Designing a nanobody against a hemerythrin-like protein

The target is a hemerythrin-like domain-containing protein from a Chitinophagaceae bacterium.

Target sequence: MVQVDISQLSGECSVWRETLRQHREELTNDETKLREIAGKSLSKEQLQDVEHLHNQFHIQLINIHDLKQAIKVHDRKINFEKVAFNGHANEDSYARHESLHEEYQNMLQTLEDLRSEFKEFIKST

Starting nanobody, numbered sequentially along the chain: QVQLVESGGALVQPGGSLRLSCAASGFALSRYTTRWYRQAPGKEREWVAGMLGFADATSYEDSVKGRFTISRDDARNTVYLQMNSLKPEDTAVYYCNVKRYSDYWGQGTQVTVSS

Here is the predicted structure of the unmutated complex.
Amino acid sequence: MVQVDISQLSGECSVWRETLRQHREELTNDETKLREIAGKSLSKEQLQDVEHLHNQFHIQLINIHDLKQAIKVHDRKINFEKVAFNGHANEDSYARHESLHEEYQNMLQTLEDLRSEFKEFIKST
Amino acid sequence: QVQLVESGGALVQPGGSLRLSCAASGFALSRYTTRWYRQAPGKEREWVAGMLGFADATSYEDSVKGRFTISRDDARNTVYLQMNSLKPEDTAVYYCNVKRYSDYWGQGTQVTVSS
């Protein structure tokens, strides 16, 4: 059995949730900027770009919420198991933590790419 | 049971006006971008105008700018295309389109501009 400090895992969950919260706020601000642009006369291509970005913002705000909740539930579970199992989590919980870490890393890449796409759109308008 | 139904097509003289309607059922038009297309006999379907669902922004193909106006009535769940200063080259079947999970099209309404 691989031995991992549960307080380190819980600390990672806290960092992940805070980083996702910051990205949620950034997307919310970007959505506001997008709506201001969407109040203007647009070219055909701009209308398509605004529609795409708006759809992506909506999708990713939902995905951020869902991942934050999954991490929260996981963090509660590992802290309960720390008490119940003398400082160790269930094997399934260690595996879940690694899976959430991968989801988190993929989410960050998606959010960075989306924000870069938005910044390029703003710069071109 | 998503459905789009165009209406308002008619025979009109050059310089005349016509208003097309696209009534939607099964979803709210205000959530999606609505587009008007037209297809003349023997030609490919071409984009005419578009309107965002979440905002009032509109866009028009160059040959119809200043003559055609797209608008939406959310209470009736209907999009309109007001066509003024009609020309014979505007003769076509007009379609409304919404992209949700896939593209949805109405059956079209015939506009004929002829003296």

All structures and outcomes here are computed predictions, with no experiments to confirm them.

Problem 1. Could the binder mutations L29->F in CDR1 and Y101->D in CDR3 weaken the interaction with the target?

Solution. Unlikely; the predicted interaction stays similar. The starting nanobody cannot be placed reliably on the target, and in the mutant neither F29 nor D101 makes a consistent contact. The starting design remains the current lead, on which each mutant is built until one surpasses it.

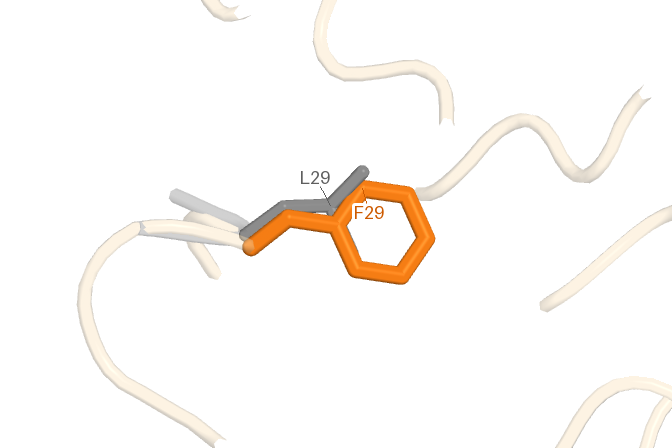
The binder's L29->F, with the old side chain gray and the new one orange; target residues, blue in the close-ups, are too distant to appear here. Dashes in these pictures mark polar contacts in a single prediction; the text follows the consensus of the predictions, so the two can differ.

Problem 2. Is A55->G in CDR2 expected to increase the affinity of the binder for the target?

Solution. No; a decrease is expected. Glycine removes a methyl group and frees the backbone, but neither version has a dependable binding position, so contacts cannot explain the loss. A55 stays.

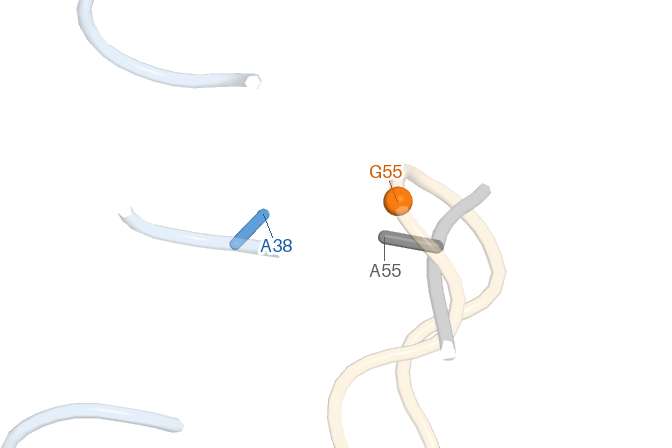
The binder's A55->G beside target A38.

Problem 3. Is the mutant with K99->V and R100->L in CDR3 predicted to improve on the current lead?

Solution. No, they are roughly equal. Trading two positive side chains for hydrophobic ones changes the loop's chemistry considerably, yet the binder's placement is uncertain both before and after. The pair is not kept.

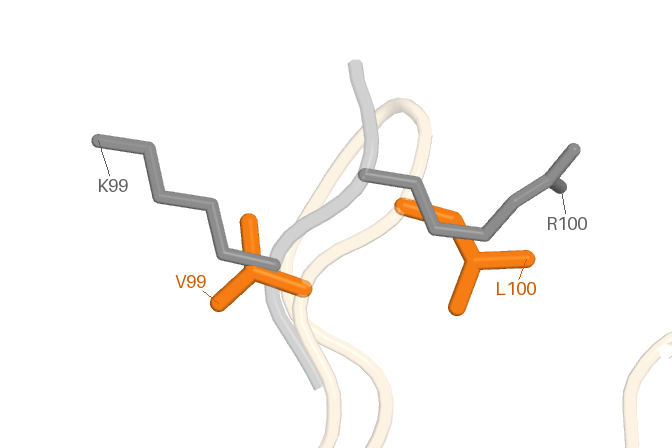
The binder's K99->V and R100->L, with no target residue near enough to draw.

Problem 4. Could A28->S in CDR1 and D103->E in CDR3 weaken the interaction?

Solution. Unlikely; it is predicted to stay much the same. These are mild mutations, one adding a hydroxyl and the other lengthening an acidic side chain. The binder still has no settled position, and the current lead stands.

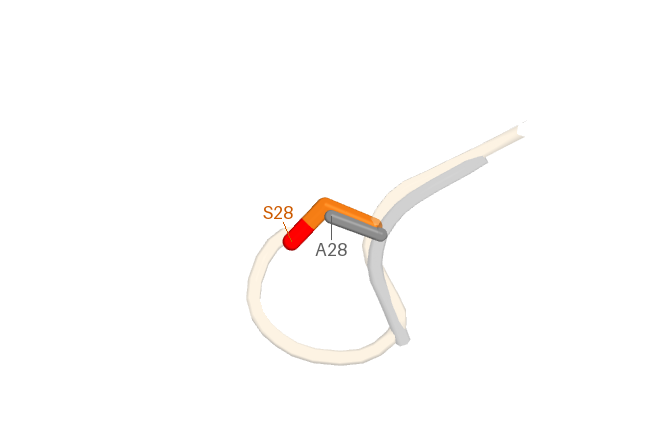
The binder's A28->S, with no target residue within range.

Problem 5. Is M51->L in CDR2 expected to increase affinity?

Solution. No; no real change is expected. No contacts can be assigned to the binder's M51, and the new L51 only grazes target L47. So light a touch between leucines presumably buries too little surface to matter. M51 stays.

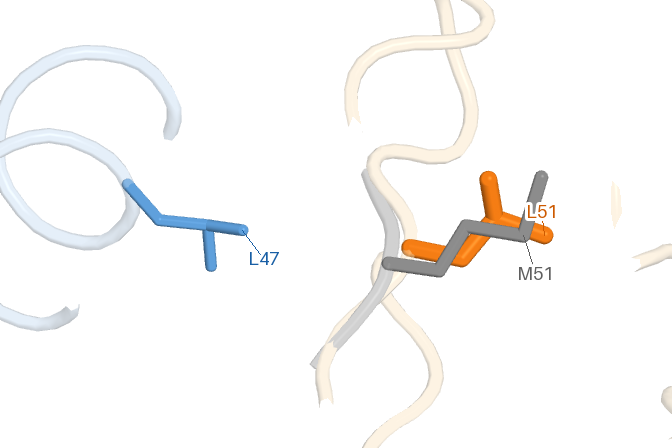
The binder's M51->L with target L47.

Problem 6. Is the S59->Q mutant, altered in CDR2, predicted to be an improvement on the current lead?

Solution. No, it is a predicted step backward. Glutamine is polar like serine but longer and more flexible. Its size may be unwelcome, though with neither design docked convincingly there are no contacts to confirm that. The mutation is dropped.

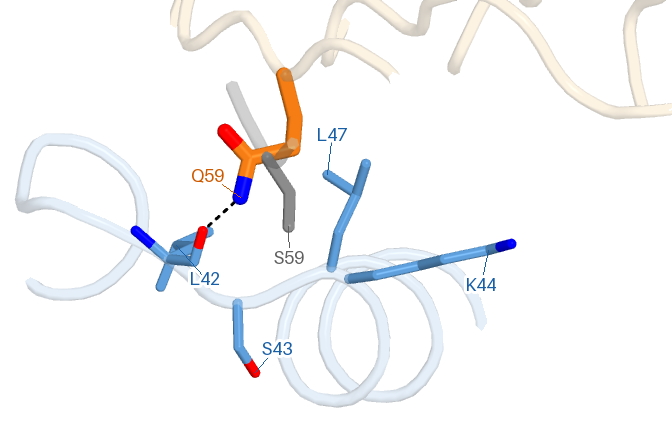
The binder's S59->Q with target L42, S43, K44 and L47.

Problem 7. Could D56->Y in CDR2 weaken the interaction with the target?

Solution. Unlikely; the modelled interaction stays similar. The binder's D56 has no identifiable partner, and Y56 finds no lasting one. An aromatic ring offers plenty of surface to bury, but here that surface apparently goes unused. D56 stays.

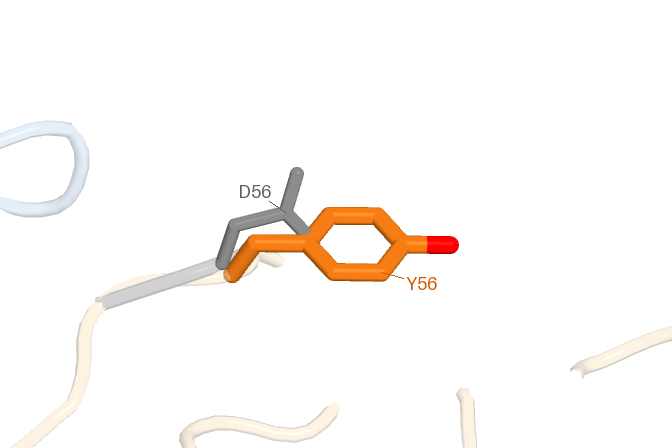
The binder's D56->Y, with no target residue close enough to show.

Problem 8. Are L52->W and A55->E, both in CDR2, expected to increase affinity?

Solution. No; a decrease is expected. The pair adds a bulky ring and a negative charge to the same loop. Placement is as doubtful for the mutant as for the current lead, so the loss cannot be traced to a contact or to either mutation alone. Both are discarded.

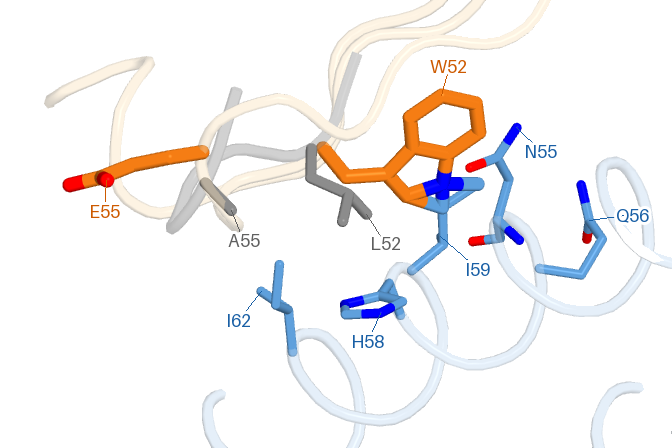
The binder's L52->W and A55->E, with the old binder laid onto the new pose, near target N55, Q56, H58, I59 and I62.

Problem 9. Is the F54->M mutant, altered in CDR2, predicted to do better than the current lead?

Solution. No, it is predicted to do worse. Methionine is still hydrophobic but replaces a rigid, flat ring with a flexible chain. The ring may therefore be useful, although neither design sits reliably enough on the target to show how. F54 stays.

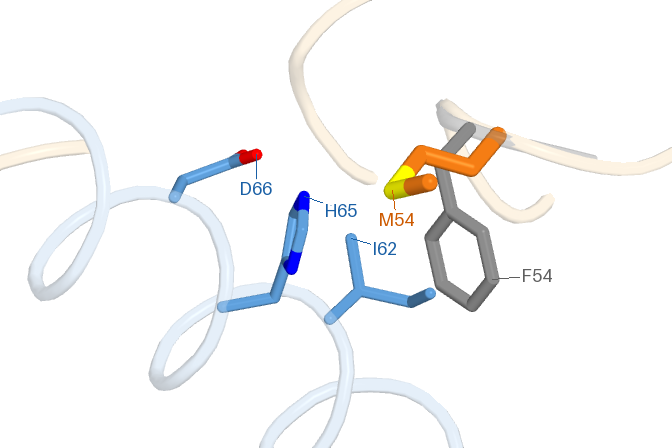
The binder's F54->M, with the old binder superposed on the new pose, near target I62, H65 and D66.

Problem 10. Could S59->A in CDR2 and Y101->D in CDR3 weaken the interaction?

Solution. Unlikely; they are predicted to strengthen it. The starting design has no clear placement, whereas the mutant's A59 rests against target S43 and L47, where a loop meets a helix. Its D101 makes no consistent contact.

A small nonpolar side chain plausibly suits the spot beside that leucine better than serine or the longer glutamine. Still, S59->A is not tested alone, and Y101->D could act indirectly, despite the neutral result when it accompanies L29->F. The gain belongs to the pair, and both pass into the new current lead.

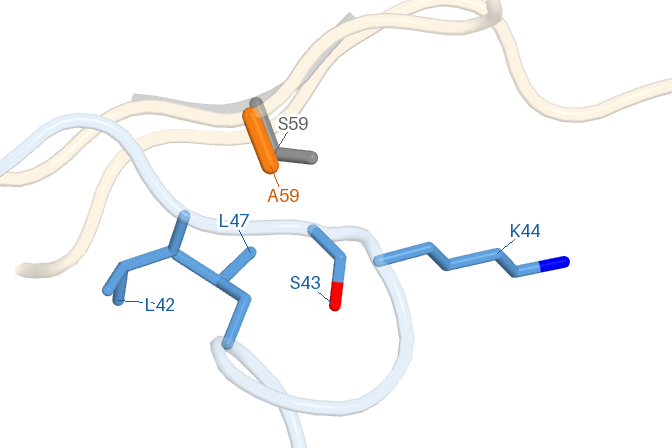
The binder's S59->A with target L42, S43, K44 and L47.

Problem 11. Are T33->N in CDR1 and L52->W in CDR2 expected to increase affinity?

Solution. No; a large decrease is expected. In the current lead, T33 lies against target E51 and hydrogen bonds to it, while the binder's L52 touches target L47, V50 and E51. The mutant loses its defined binding position altogether.

Tryptophan may be too large for the leucine's space, which would fit the earlier setback involving L52->W. Asparagine may also fail to reproduce threonine's fit, and the two effects cannot be separated. Neither mutation is kept.

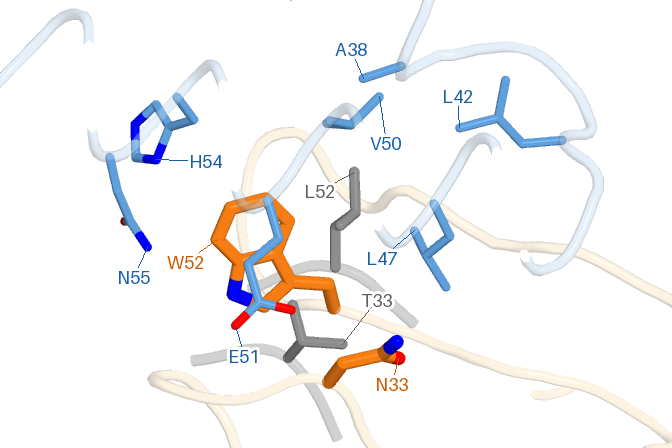
The binder's L52->W and T33->N with target A38, L42, L47, V50, E51, H54 and N55.

Problem 12. Is the T58->L mutant, altered in CDR2, predicted to improve on the current lead?

Solution. No, the prediction is a step backward. The binder's backbone at position 58 hydrogen bonds to the backbone of target L42 with either side chain, but neighbouring A59 loses its contact with target S43. Threonine branches close to the backbone and favors an extended strand, so it may hold this stretch in a better shape than leucine does. T58 stays.

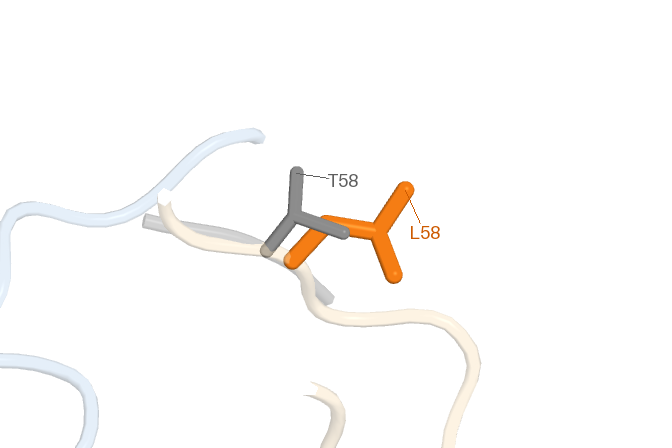
The binder's T58->L, with no target residue close enough to be drawn.

Problem 13. Could R35->Y in the binder's CDR1 weaken the interaction?

Solution. Yes, it is predicted to weaken it. The binder's R35 forms a salt bridge with target E51, whereas Y35 merely brushes target Q48 and E51. The binder's T33 gains a backbone hydrogen bond to E51, but that apparently does not make up for leaving the glutamate without its positive partner. Arginine stays.

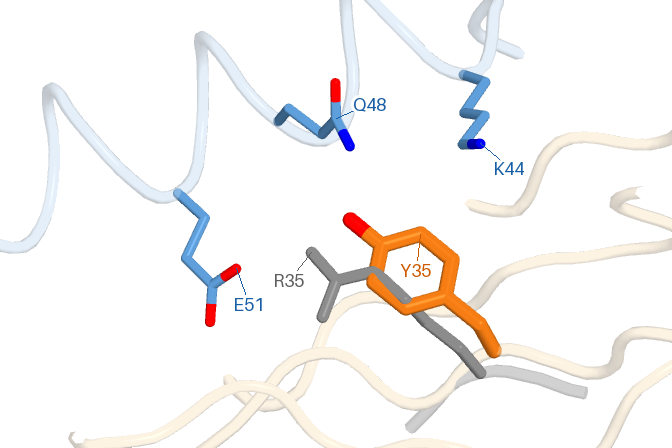
The binder's R35->Y with target K44, Q48 and E51.

Problem 14. Is A28->T in CDR1 expected to increase affinity?

Solution. No; about the same affinity is expected. Neither alanine nor threonine keeps contact with the target here, so the added hydroxyl and methyl groups probably have nothing to engage. The current lead is unchanged.

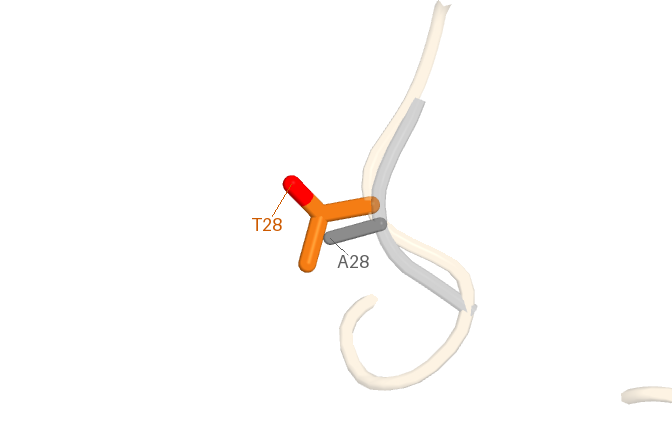
The binder's A28->T, with the target too far away to appear.

Problem 15. Is the T33->I mutant, altered in CDR1, predicted to be an improvement on the current lead?

Solution. No, it is a predicted setback. The binder's T33 both touches target E51 and hydrogen bonds to it. I33 lies against target L47 and E51, and the binder's L52 gains contact with target A38, but isoleucine has no hydroxyl to offer. Beside a charged glutamate, the extra nonpolar contact seems a poor trade for a small polar side chain. T33 stays.

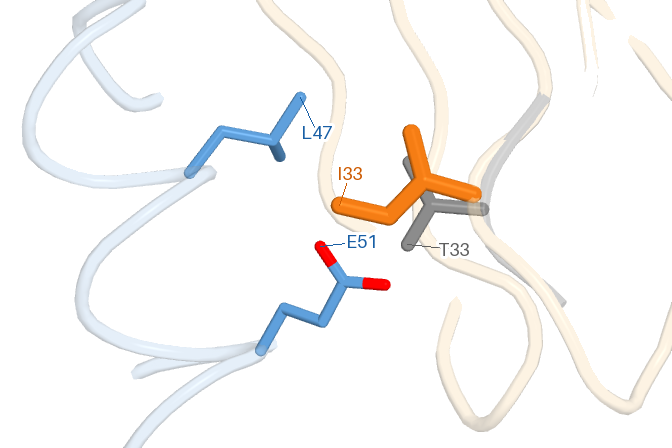
The binder's T33->I with target L47 and E51.

Problem 16. Could A57->G in CDR2 weaken the interaction with the target?

Solution. Unlikely; it is predicted to strengthen it greatly. The binder's A57 presses on target A38 and L42, and its backbone hydrogen bonds to that of A38. G57 keeps the bond and gives up the packing. New contacts appear elsewhere: binder T33 with target L47, binder L52 with target A38, and binder A59 with target L42.

The methyl group may act as a spacer whose removal lets the surfaces close up, or glycine may permit a better backbone shape. A57->G joins S59->A and Y101->D in the current lead.

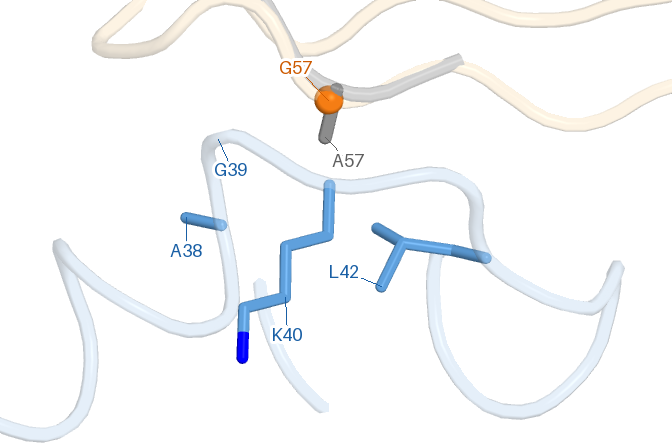
The binder's A57->G with target A38, G39, K40 and L42.

Problem 17. Is R35->L in the binder's CDR1 expected to increase affinity?

Solution. No; a decrease is expected. The salt bridge to target E51 disappears, and leucine only skims target L47. The binder's L52 also loses contact with target E51, and its F54 loses a backbone hydrogen bond to the target's own R35. Since tyrosine and leucine both fall short, arginine's charge and reach probably matter, perhaps also for seating CDR2. The mutation is dropped.

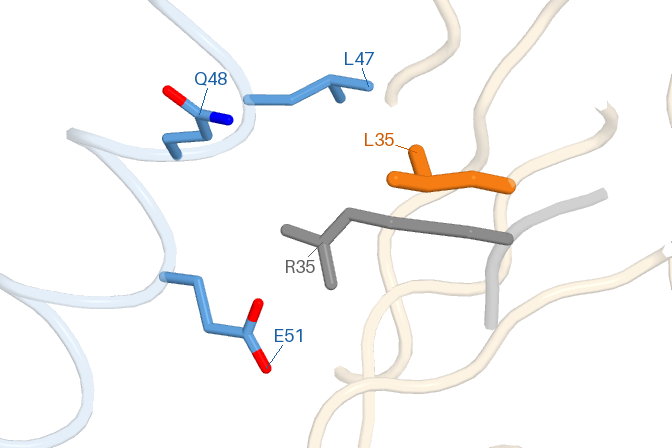
The binder's R35->L with target L47, Q48 and E51.

Problem 18. Is the L52->P mutant, altered in CDR2, predicted to do better than the current lead?

Solution. Yes, an improvement is predicted. The binder's L52 touches target A38, L47, V50 and E51, while P52 nestles against target L42 and L47. The binder's F54 now reaches target L34, although its T33 loses the hydrogen bond to target E51.

Proline's compact nonpolar ring suits the target's leucines, and its restricted backbone may hold the loop in a shape that places F54 well. These benefits seem to outweigh the lost hydrogen bond. The mutant becomes the current lead.

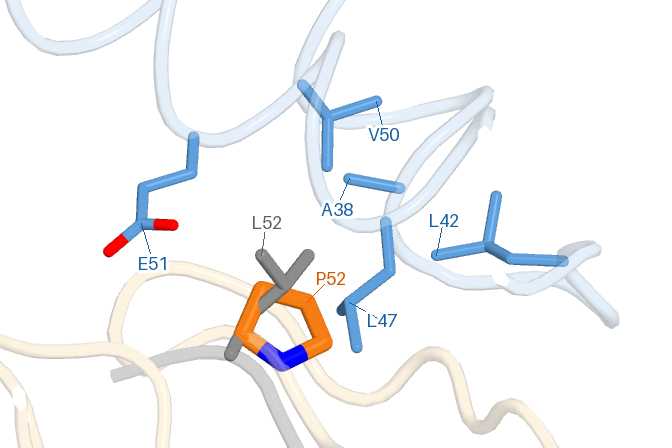
The binder's L52->P with target A38, L42, L47, V50 and E51.

Problem 19. Could D56->N in CDR2 weaken the interaction?

Solution. Unlikely; predicted binding stays similar. Aspartate and asparagine are close in shape, and each makes only glancing contact with target A38 and G39. The negative charge seems to matter little, in keeping with the neutral result for D56->Y. The mutation is not adopted.

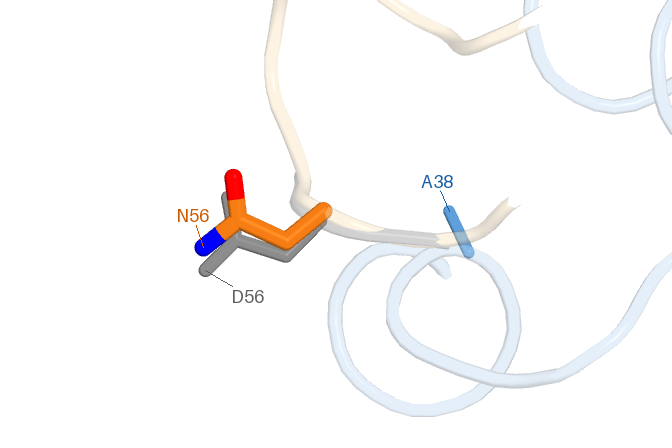
The binder's D56->N beside target A38.

The best design overall carries L52->P, A57->G, S59->A and Y101->D. It is predicted to bind far better than the starting nanobody, and its interface is modelled with confidence.

Final sequence: QVQLVESGGALVQPGGSLRLSCAASGFALSRYTTRWYRQAPGKEREWVAGMPGFADGTAYEDSVKGRFTISRDDARNTVYLQMNSLKPEDTAVYYCNVKRDSDYWGQGTQVTVSS

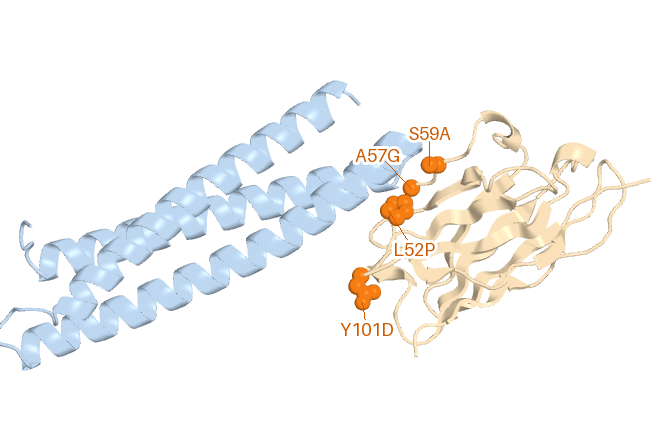
The whole final complex, with the target pale blue, the binder pale orange and the side chains that differ from the start as orange spheres.

Against this target, the predictions favor a binder whose CDR2 fits closely against the target loop from K40 to S43 and the helices on either side. Backbone pairs with backbone here: binder G57 hydrogen bonds to target A38, and binder T58 to target K40 and L42. The favored residues in this part of the binder are compact, with glycine at 57, threonine at 58, and proline at 52 and alanine at 59 both resting on target L42 and L47.

The binder's F54 supplies a broad aromatic surface against target L34, R35, A38, V50 and H54, along with a backbone hydrogen bond to target R35. Binder A55 touches target A38 and framework W47 lies against target K44, though W47 is never varied. In CDR1, the predictions favor arginine at 35 for its salt bridge to target E51, and a small polar threonine at 33 against target L47 and E51, even though its hydrogen bond is absent from the final design.

The predictions argue against tyrosine or leucine at binder position 35, isoleucine at 33, methionine at 54, leucine at 58 and glutamine at 59. Tryptophan at 52 is suspect, though it is tested only in pairs. Smaller is not always better, since glycine is favored at 57 but disfavored at 55 in the starting design. Mutations at binder positions 28 and 56, which make little or no contact with the target, are expected to change little.